The target is a Sel1 repeat family protein from Gloeobacterales cyanobacterium ES-bin-313.

Target sequence: MSALREGIEAFEEGSFSAALVLLEPFALQGNAQAQCLLGNIYHLNLGGLGDPSKALFWYLSASQQGYSVATNNLAGLYLSGECGVEKDANRSKELYLKAREQGFIHA

Starting nanobody, numbered sequentially: QVQLVESGGGLVQAGGSLRLSCAASGIHYPQMWKAWYRQDPGKQRALVARIDMGRHQVYDDSVKGRFTISRDNAKNTVHLQMNSLKPEDTAVYYCNAAYRQKPMIYWGQGTQVTVSS

Backbone model:
Amino acid sequence: MSALREGIEAFEEGSFSAALVLLEPFALQGNAQAQCLLGNIYHLNLGGLGDPSKALFWYLSASQQGYSVATNNLAGLYLSGECGVEKDANRSKELYLKAREQGFIHA
Amino acid sequence: QVQLVESGGGLVQAGGSLRLSCAASGIHYPQMWKAWYRQDPGKQRALVARIDMGRHQVYDDSVKGRFTISRDNAKNTVHLQMNSLKPEDTAVYYCNAAYRQKPMIYWGQGTQVTVSS
């Protein structure tokens, strides 16, 4: 099992400290899925590991690569005004549309 | 397209009750957790209550015994019964749905709850 796969599985199992350690090297190397999962950990305070500045950083990194799920999650920050961005309904709407253009498909 | 729509917010006196409802459309998520978060001005959204498919419920300590989360999978709704309300419960409340197994997160538009003295 690859270290990336182990990090994703740790996230899925709720082992967020382990997920963070395993995923961070891949996020630093540009893996957009890893970046988005780190964003989720930091945004939602998963495992008590919340860090608003890091949440924004990782969502932006993944969104700038065209990773549609990160663009969708970034839109959610503007909806409420979190993680250092001000509430901006127009920006949120633009980002939800951009996520669809990037191929975001609802599960 | 997915939408989460909150309803049931409003102005109420301390000691009163409100029932928040959240209707989901565009998807049916029996395997997702569903939750209510609250946001105070200038703050991050914080968990109020969560319910999963196993009917396990998690509550913030400040609302235990006063708030009850419930879900209706047939109607694809989640509810928050808010009893014995206090001025400290004043906030914007957001409906949330998320998979544990996938990175997408869904939010409603928020509903204002205001509790007066």
């Amino acid at each position: 099992m690859s270290a990336l796969r182990e990090g994703i599985e740790a996230f899925e199992e709720g082992s967020f400290s382990a997920a963070l350690v395993l995923l961070e090297p891949f996020a630093l190397q540009g893996n957009a899925q890893a970046q988005c999962l780190l964003g989720n950990i930091y945004h939602l305070n998963l495992g008590g590991l919340g860090d608003p500045s890091k949440a924004l950083f990782w969502y932006l990194s993944a969104s700038q690569q065209g990773y549609s799920v990160a663009t969708n999650n970034l839109a959610g920050l503007y909806l409420s005004g979190e993680c250092g961005v001000e509430k901006d309904a127009n920006r949120s709407k633009e980002l939800y549309l951009k996520a669809r253009e990037q191929g975001f498909i609802h599960a | 397209q997915v939408q989460l729509v909150e309803s049931g917010g409003g102005l109420v006196q301390a000691g009163g009750s409100l029932r928040l409802s959240c209707a989901a459309s565009g998807i049916h998520y029996p395997q997702m957790w569903k939750a209510w978060y609250r946001q105070d001005p200038g703050k991050q959204r914080a968990l109020v209550a969560r319910i999963d498919m196993g009917r396990h419920q998690v509550y913030d300590d400040s609302v235990k015994g006063r708030f009850t989360i419930s879900r209706d999978n047939a109607k694809n709704t989640v509810h928050l019964q808010m009893n014995s309300l206090k001025p400290e419960d004043t906030a914007v409340y957001y409906c949330n749905a998320a998979y544990r197994q996938k990175p997408m997160i869904y939010w409603g538009q928020g509903t204002q709850v205001t509790v007066s003295s």

All structures and binding effects here are computed estimates, and none has been tested by experiment.

## Trial 1: Position 105

Mutating the nanobody's isoleucine 105 to valine is predicted to weaken binding greatly relative to the template, the best design so far. In CDR3, Ile105 rests against the target's Asn40, Leu44 and Asn73, while its backbone hydrogen-bonds to Asn72 and Asn73. The variant has no reliable pose, but valine, one carbon shorter, may underfill this site.

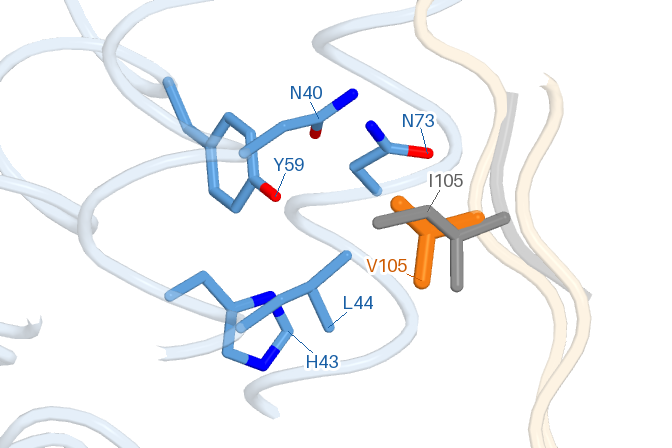
Isoleucine 105 to valine near the target's Asn40, Leu44 and Asn73, with the old side chain gray, the new one orange and target residues blue. These views use one predicted model apiece and draw its polar contacts as dashes; the discussion ignores those that don't recur across predictions.

## Trial 2: Positions 105 and 106

With isoleucine 105 changed to asparagine and tyrosine 106 to valine, predicted binding is reduced. The template's Tyr106 lies against the target's Phe104 and His106 and hydrogen-bonds to the histidine. The variant cannot be placed with confidence, and either the added polarity at 105 or the missing ring at 106 could be responsible.

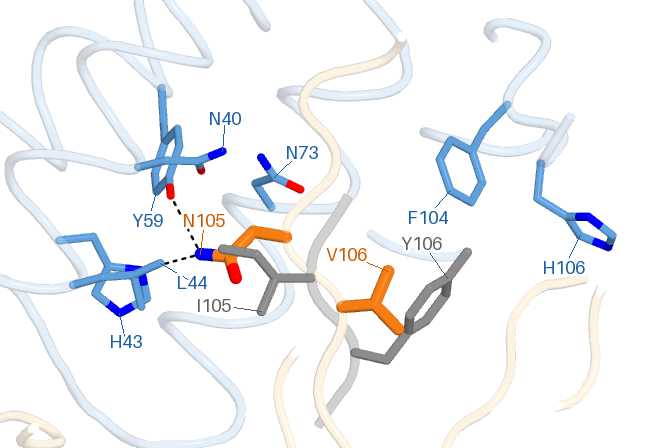
Isoleucine 105 to asparagine and tyrosine 106 to valine, with the target's Asn40, Leu44, Phe104 and His106.

## Trial 3: Positions 99 and 106

Tyrosine 99 to aspartate, together with tyrosine 106 to arginine, is expected to hurt badly. The nanobody's Tyr99 only grazes the target's Ala107, whereas Tyr106 sits against Phe104 and His106. Both mutations exchange a ring for a charge, and no dependable pose emerges to show which matters more.

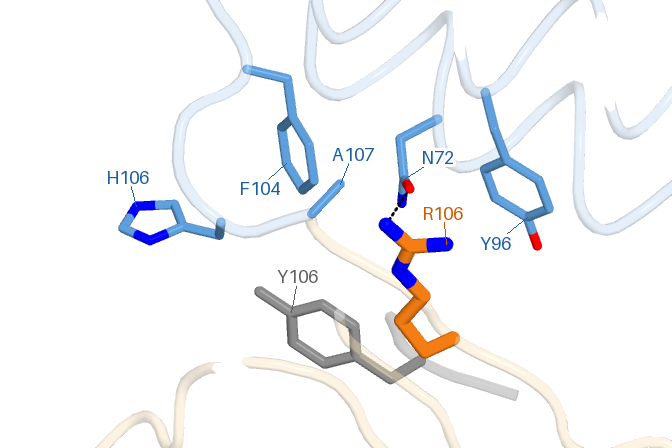
Tyrosine 106 to arginine near the target's Phe104, His106 and Ala107.

## Trial 4: Positions 103 and 106

Proline 103 to glycine, paired with tyrosine 106 to phenylalanine, scores far above the template and replaces it. Gly103 gives up proline's packing on the target's Cys36, Leu37 and Val69 but keeps the backbone hydrogen bonds to Asn40 and Asn73. Phe106 loses the hydrogen bond to the target's His106 yet still lies against it and Phe104, and the nanobody's Met104 now reaches His106 too.

These contacts alone do not explain so large a gain. Glycine's flexibility may let the loop settle more comfortably, though neither mutation is tested separately.

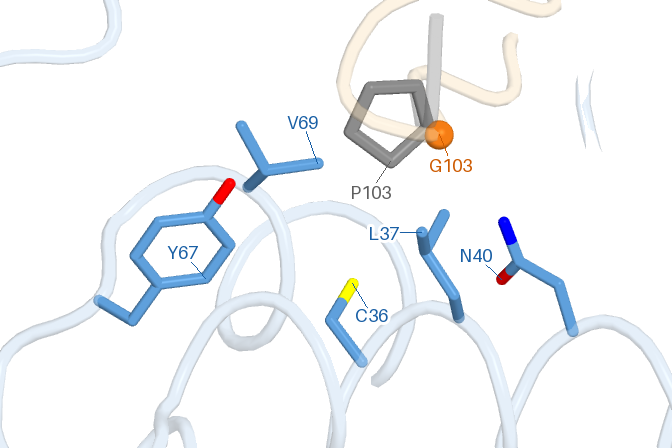
Proline 103 to glycine beside the target's Cys36, Leu37, Asn40 and Val69.

## Trial 5: Position 105

Changing isoleucine 105 to aspartate sharply reduces predicted binding. The modeled pose is uncertain, but a carboxylate beside the target's Leu44 would probably shed water at a high cost while losing isoleucine's hydrophobic contact.

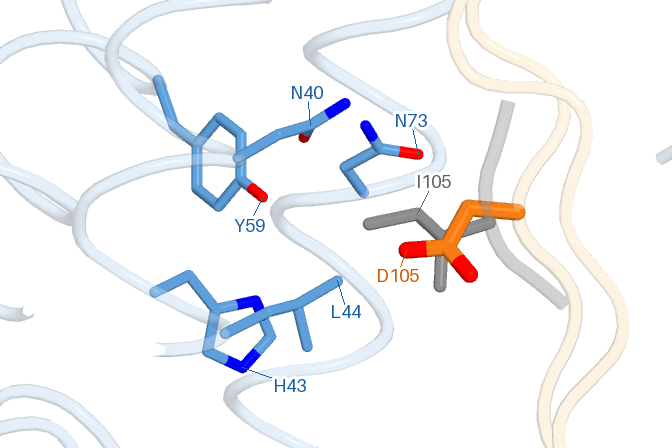
Isoleucine 105 to aspartate, laid onto the template's pose, near the target's Asn40, Leu44 and Asn73.

## Trial 6: Positions 103 and 105

The combination of glycine 103 to aspartate and isoleucine 105 to aspartate is far inferior by the score. Both charges fall where the loop's backbone bonds to the target's asparagines, and the complex has no trustworthy pose. Since Asp105 alone does similar damage, this says little about Asp103.

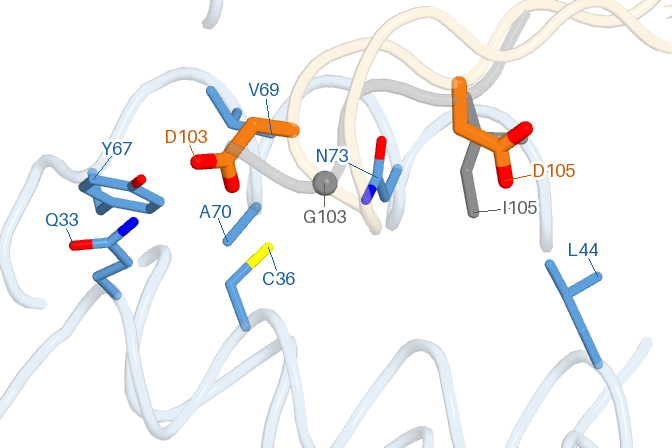
Glycine 103 and isoleucine 105 to aspartate, laid onto the template's pose, with the target's Cys36, Leu44, Val69 and Asn73.

## Trial 7: Position 104

Methionine 104 to lysine leaves predicted binding essentially unchanged, so the template keeps methionine. Lysine preserves the packing on the target's Val69 and Phe104, trading that on His106 for hydrogen bonds to the backbone of the target's Ile105 and Ala107. Its long stem plausibly stands in for methionine while its charged tip finds polar partners.

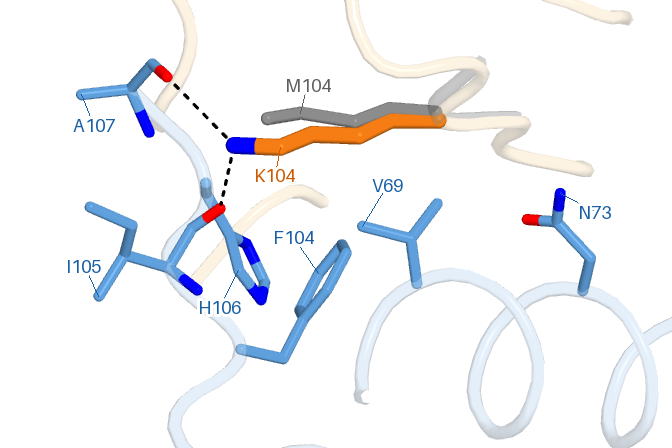
Methionine 104 to lysine among the target's Val69, Phe104, Ile105 and Ala107.

## Trial 8: Positions 103 and 104

Mutating both glycine 103 and methionine 104 to lysine is predicted to weaken binding severely. Lys104 is tolerated alone, which points to Lys103. No pose is convincing, but a long charged side chain may disrupt the close approach that lets Gly103 bond to the target's Asn40 and Asn73.

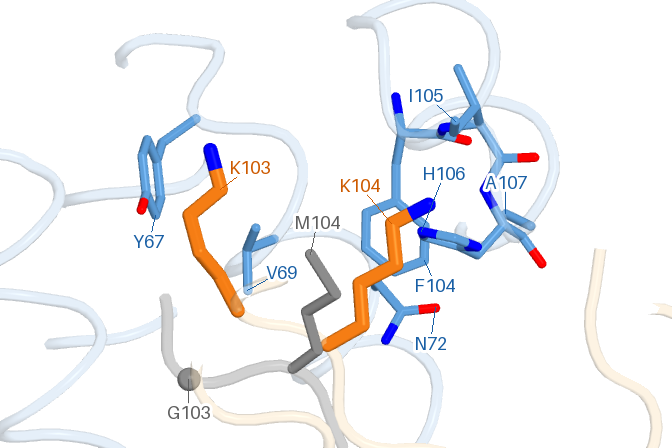
Glycine 103 and methionine 104 to lysine, laid onto the template's pose, near the target's Tyr67, Val69 and Phe104.

## Trial 9: Positions 102 and 103

A variant with lysine 102 to arginine and glycine 103 to arginine scores far below the template. Position 102 stays peripheral, brushing the target's Val69 and no longer Tyr67. Arg103 retains the backbone hydrogen bonds and adds contact with the target's Phe11 and Leu37. More contact is not always favorable: a charge against these nonpolar residues may be costly, although the two mutations are not separated.

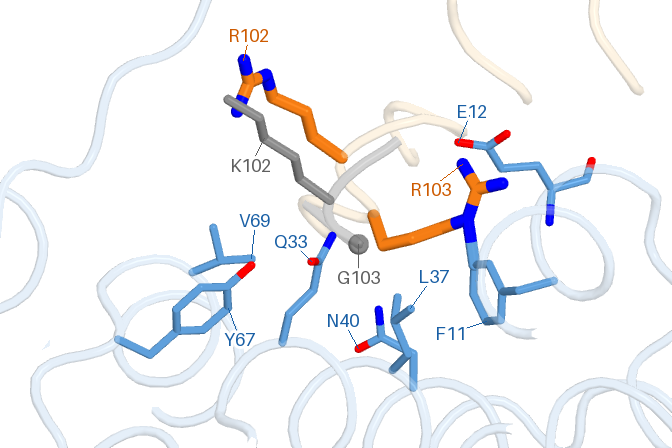
Lysine 102 and glycine 103 to arginine, with the target's Phe11, Leu37, Tyr67 and Val69.

## Trial 10: Position 106

Phenylalanine 106 to valine is expected to hurt. Where the ring meets the target's Phe104 and His106, valine only skims His106. The framework also shifts, with the nanobody's Arg45 losing a hydrogen bond to the target's Gly76, and new contacts elsewhere do not compensate. This aromatic patch seems to suit a ring better than a short branched side chain.

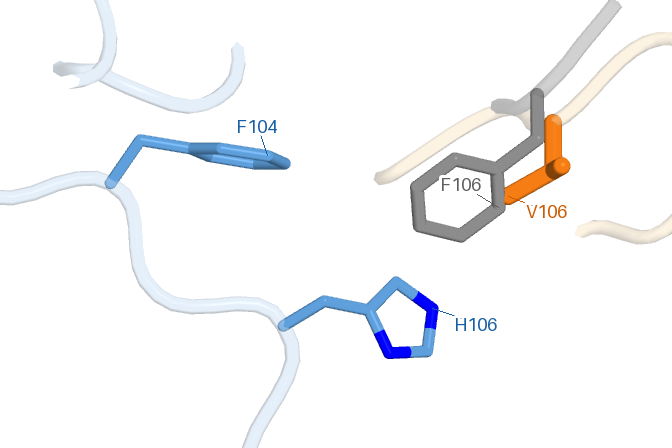
Phenylalanine 106 to valine beside the target's Phe104 and His106.

## Trial 11: Positions 103 and 105

Predicted binding falls steeply with glycine 103 to isoleucine and isoleucine 105 to phenylalanine. Both add bulk where the loop's backbone meets the target's Asn40, Asn72 and Asn73. Crowding is a reasonable guess, but the pose is unresolved and neither mutation can be singled out.

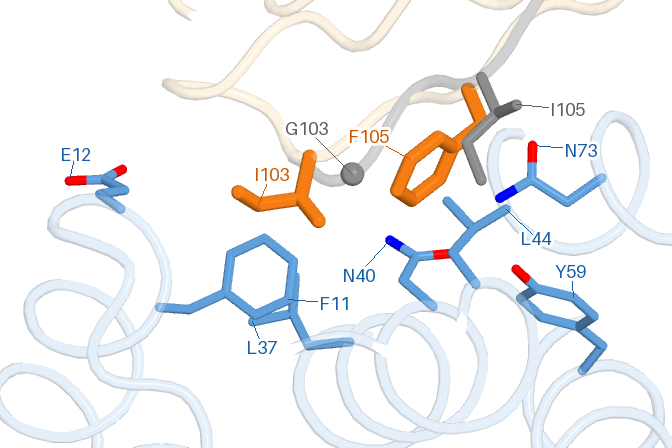
Glycine 103 to isoleucine and isoleucine 105 to phenylalanine, near the target's Leu37, Asn40, Leu44 and Asn73.

## Trial 12: Position 100

Arginine 100 to leucine scores about level with the template and is not carried forward. Arg100 lies along the target's Glu12 and hydrogen-bonds to its backbone, whereas leucine contacts Phe11. The new hydrophobic contact may roughly offset what is lost, including the nanobody's Ile105 touching the target's Asn40.

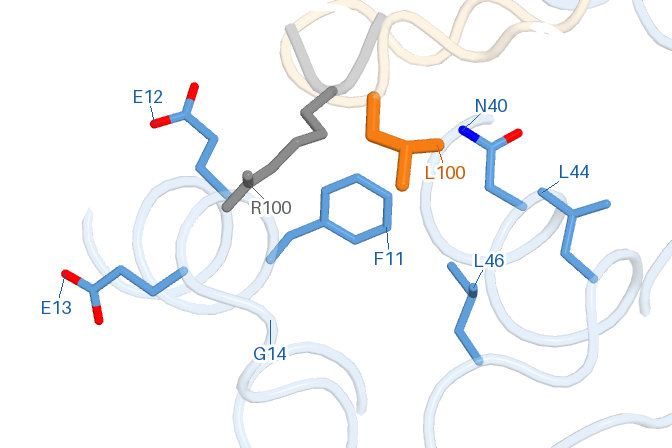
Arginine 100 to leucine near the target's Phe11 and Glu12.

## Trial 13: Position 105

With isoleucine 105 mutated to leucine, predicted binding is improved, and this becomes the template. Leucine makes the same contacts with the target's Asn40, Leu44 and Asn73 and the same backbone hydrogen bonds. The likely difference is shape: leucine branches farther from the backbone than isoleucine or valine and may fit the site more easily.

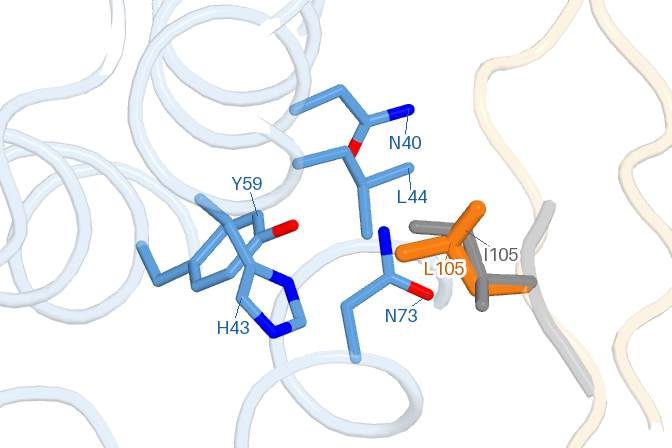
Isoleucine 105 to leucine among the target's Asn40, Leu44 and Asn73.

## Trial 14: Positions 105 and 106

Leucine 105 to serine plus phenylalanine 106 to glutamate is far inferior by the score. The pair removes the hydrophobic side chains facing the target's Leu44 and Phe104. Although the variant has no credible pose, the result agrees with earlier trials that put polar residues here.

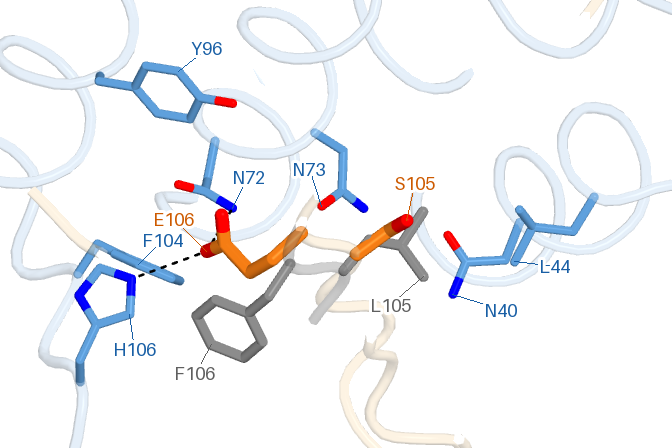
Leucine 105 to serine and phenylalanine 106 to glutamate, with the target's Leu44, Asn73, Phe104 and His106.

## Trial 15: Positions 29 and 100

Tyrosine 29 to leucine, combined with arginine 100 to phenylalanine, is predicted to strengthen binding, and both enter the template. Position 29, in CDR1, has no persistent target contact just before or after the change. Phe100 leaves the target's Glu12 and nestles against Phe11, Asn40, Leu44 and Leu46, a largely hydrophobic patch. The nanobody's Trp33 now meets Glu12, and its Lys102 backbone bonds to the target's Tyr67. The contacts point toward Phe100, but a contribution from Leu29 cannot be excluded.

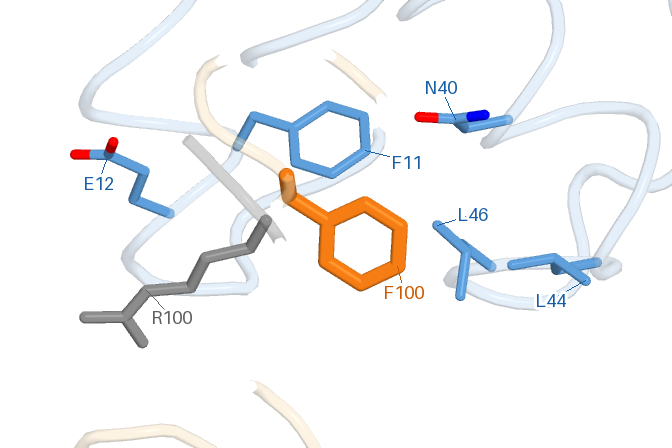
Arginine 100 to phenylalanine among the target's Phe11, Asn40, Leu44 and Leu46.

## Trial 16: Position 100

Phenylalanine 100 to tyrosine scores below the template. The ring keeps the target's Phe11 but loses Asn40, Leu44 and Leu46. The added hydroxyl, needing room and a polar partner, probably stops it from seating against the leucines.

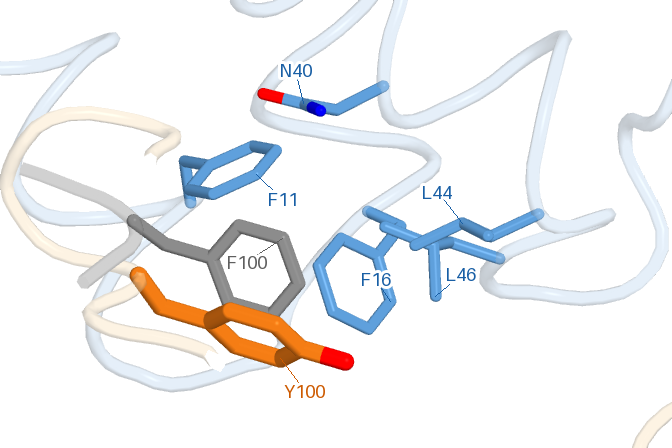
Phenylalanine 100 to tyrosine near the target's Phe11, Leu44 and Leu46.

## Trial 17: Position 103

Glycine 103 to tyrosine is expected to hurt substantially. Tyr103 presses on the target's Phe11, Asn40 and Leu44 but loses the backbone hydrogen bond to Asn73. Meanwhile the nanobody's Phe100 loses contact with Phe11 and Asn40, suggesting that the two rings compete for one surface.

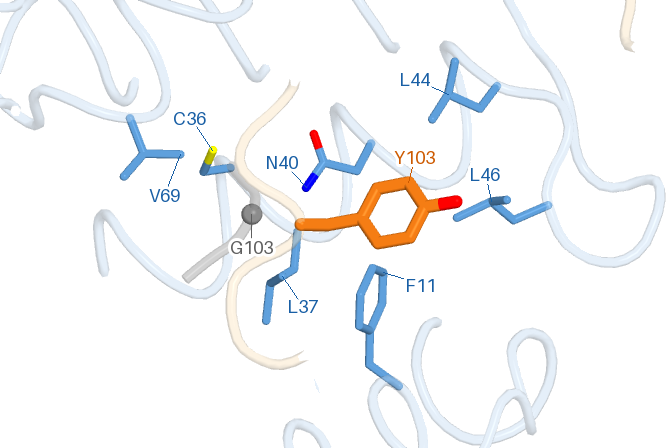
Glycine 103 to tyrosine beside the target's Phe11, Asn40 and Leu44.

## Trial 18: Positions 50 and 102

Arginine 50 to glycine, with lysine 102 to leucine, reduces predicted binding. Gly50, in CDR2, forfeits arginine's light contact with the target's Phe16 and Leu46. Leu102 lacks the backbone hydrogen bond to the target's Tyr67 and only grazes Leu37, Tyr67 and Val69. The nanobody's Trp33 also comes away from Glu12 and Phe16, so either mutation may act by unsettling its neighbors.

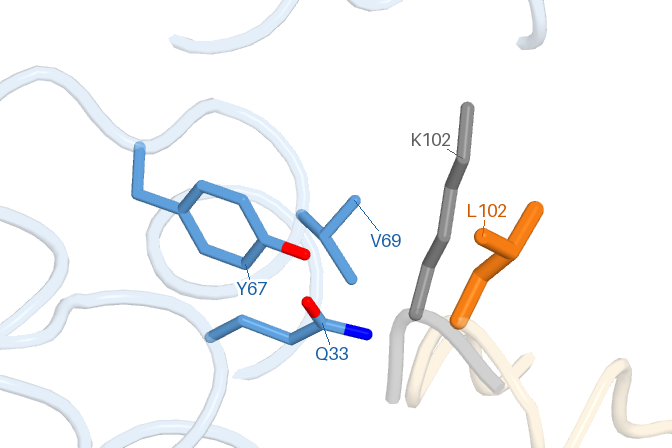
Lysine 102 to leucine near the target's Gln33, Tyr67 and Val69.

## What the target wants

The best design is the template from trial 15. It carries tyrosine 29 to leucine, arginine 100 to phenylalanine, proline 103 to glycine, isoleucine 105 to leucine and tyrosine 106 to phenylalanine. It scores far above the starting nanobody, with a confidently modeled interface.

Final sequence: QVQLVESGGGLVQAGGSLRLSCAASGIHLPQMWKAWYRQDPGKQRALVARIDMGRHQVYDDSVKGRFTISRDNAKNTVHLQMNSLKPEDTAVYYCNAAYFQKGMLFWGQGTQVTVSS

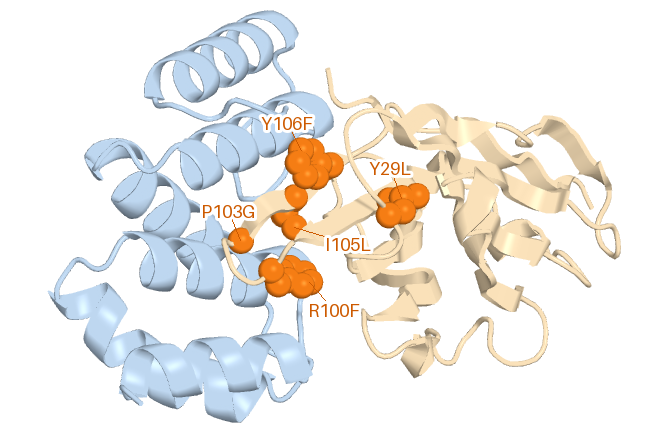
The final complex, with the target pale blue, the nanobody pale orange and the side chains that differ from the start as orange spheres.

The predictions favor a CDR3 whose backbone at 103 and 105 hydrogen-bonds to the target's Asn40, Asn72 and Asn73, with glycine at 103 and leucine at 105. They favor phenylalanine at 100, against the target's Phe11, Leu44 and Leu46, and an aromatic ring at 106, against its Phe104. Position 104 accepts methionine or lysine. The nanobody's framework residues Gln39, Gln44 and Arg45, never varied here, supply polar contacts to the target's Ser80, Glu82 and Cys83, including a salt bridge from Arg45 to Glu82.

The changes to avoid, by these predictions, are bulk or charge at 103, a shorter or polar side chain at 105, loss of the ring at 106, and a hydroxyl on the ring at 100.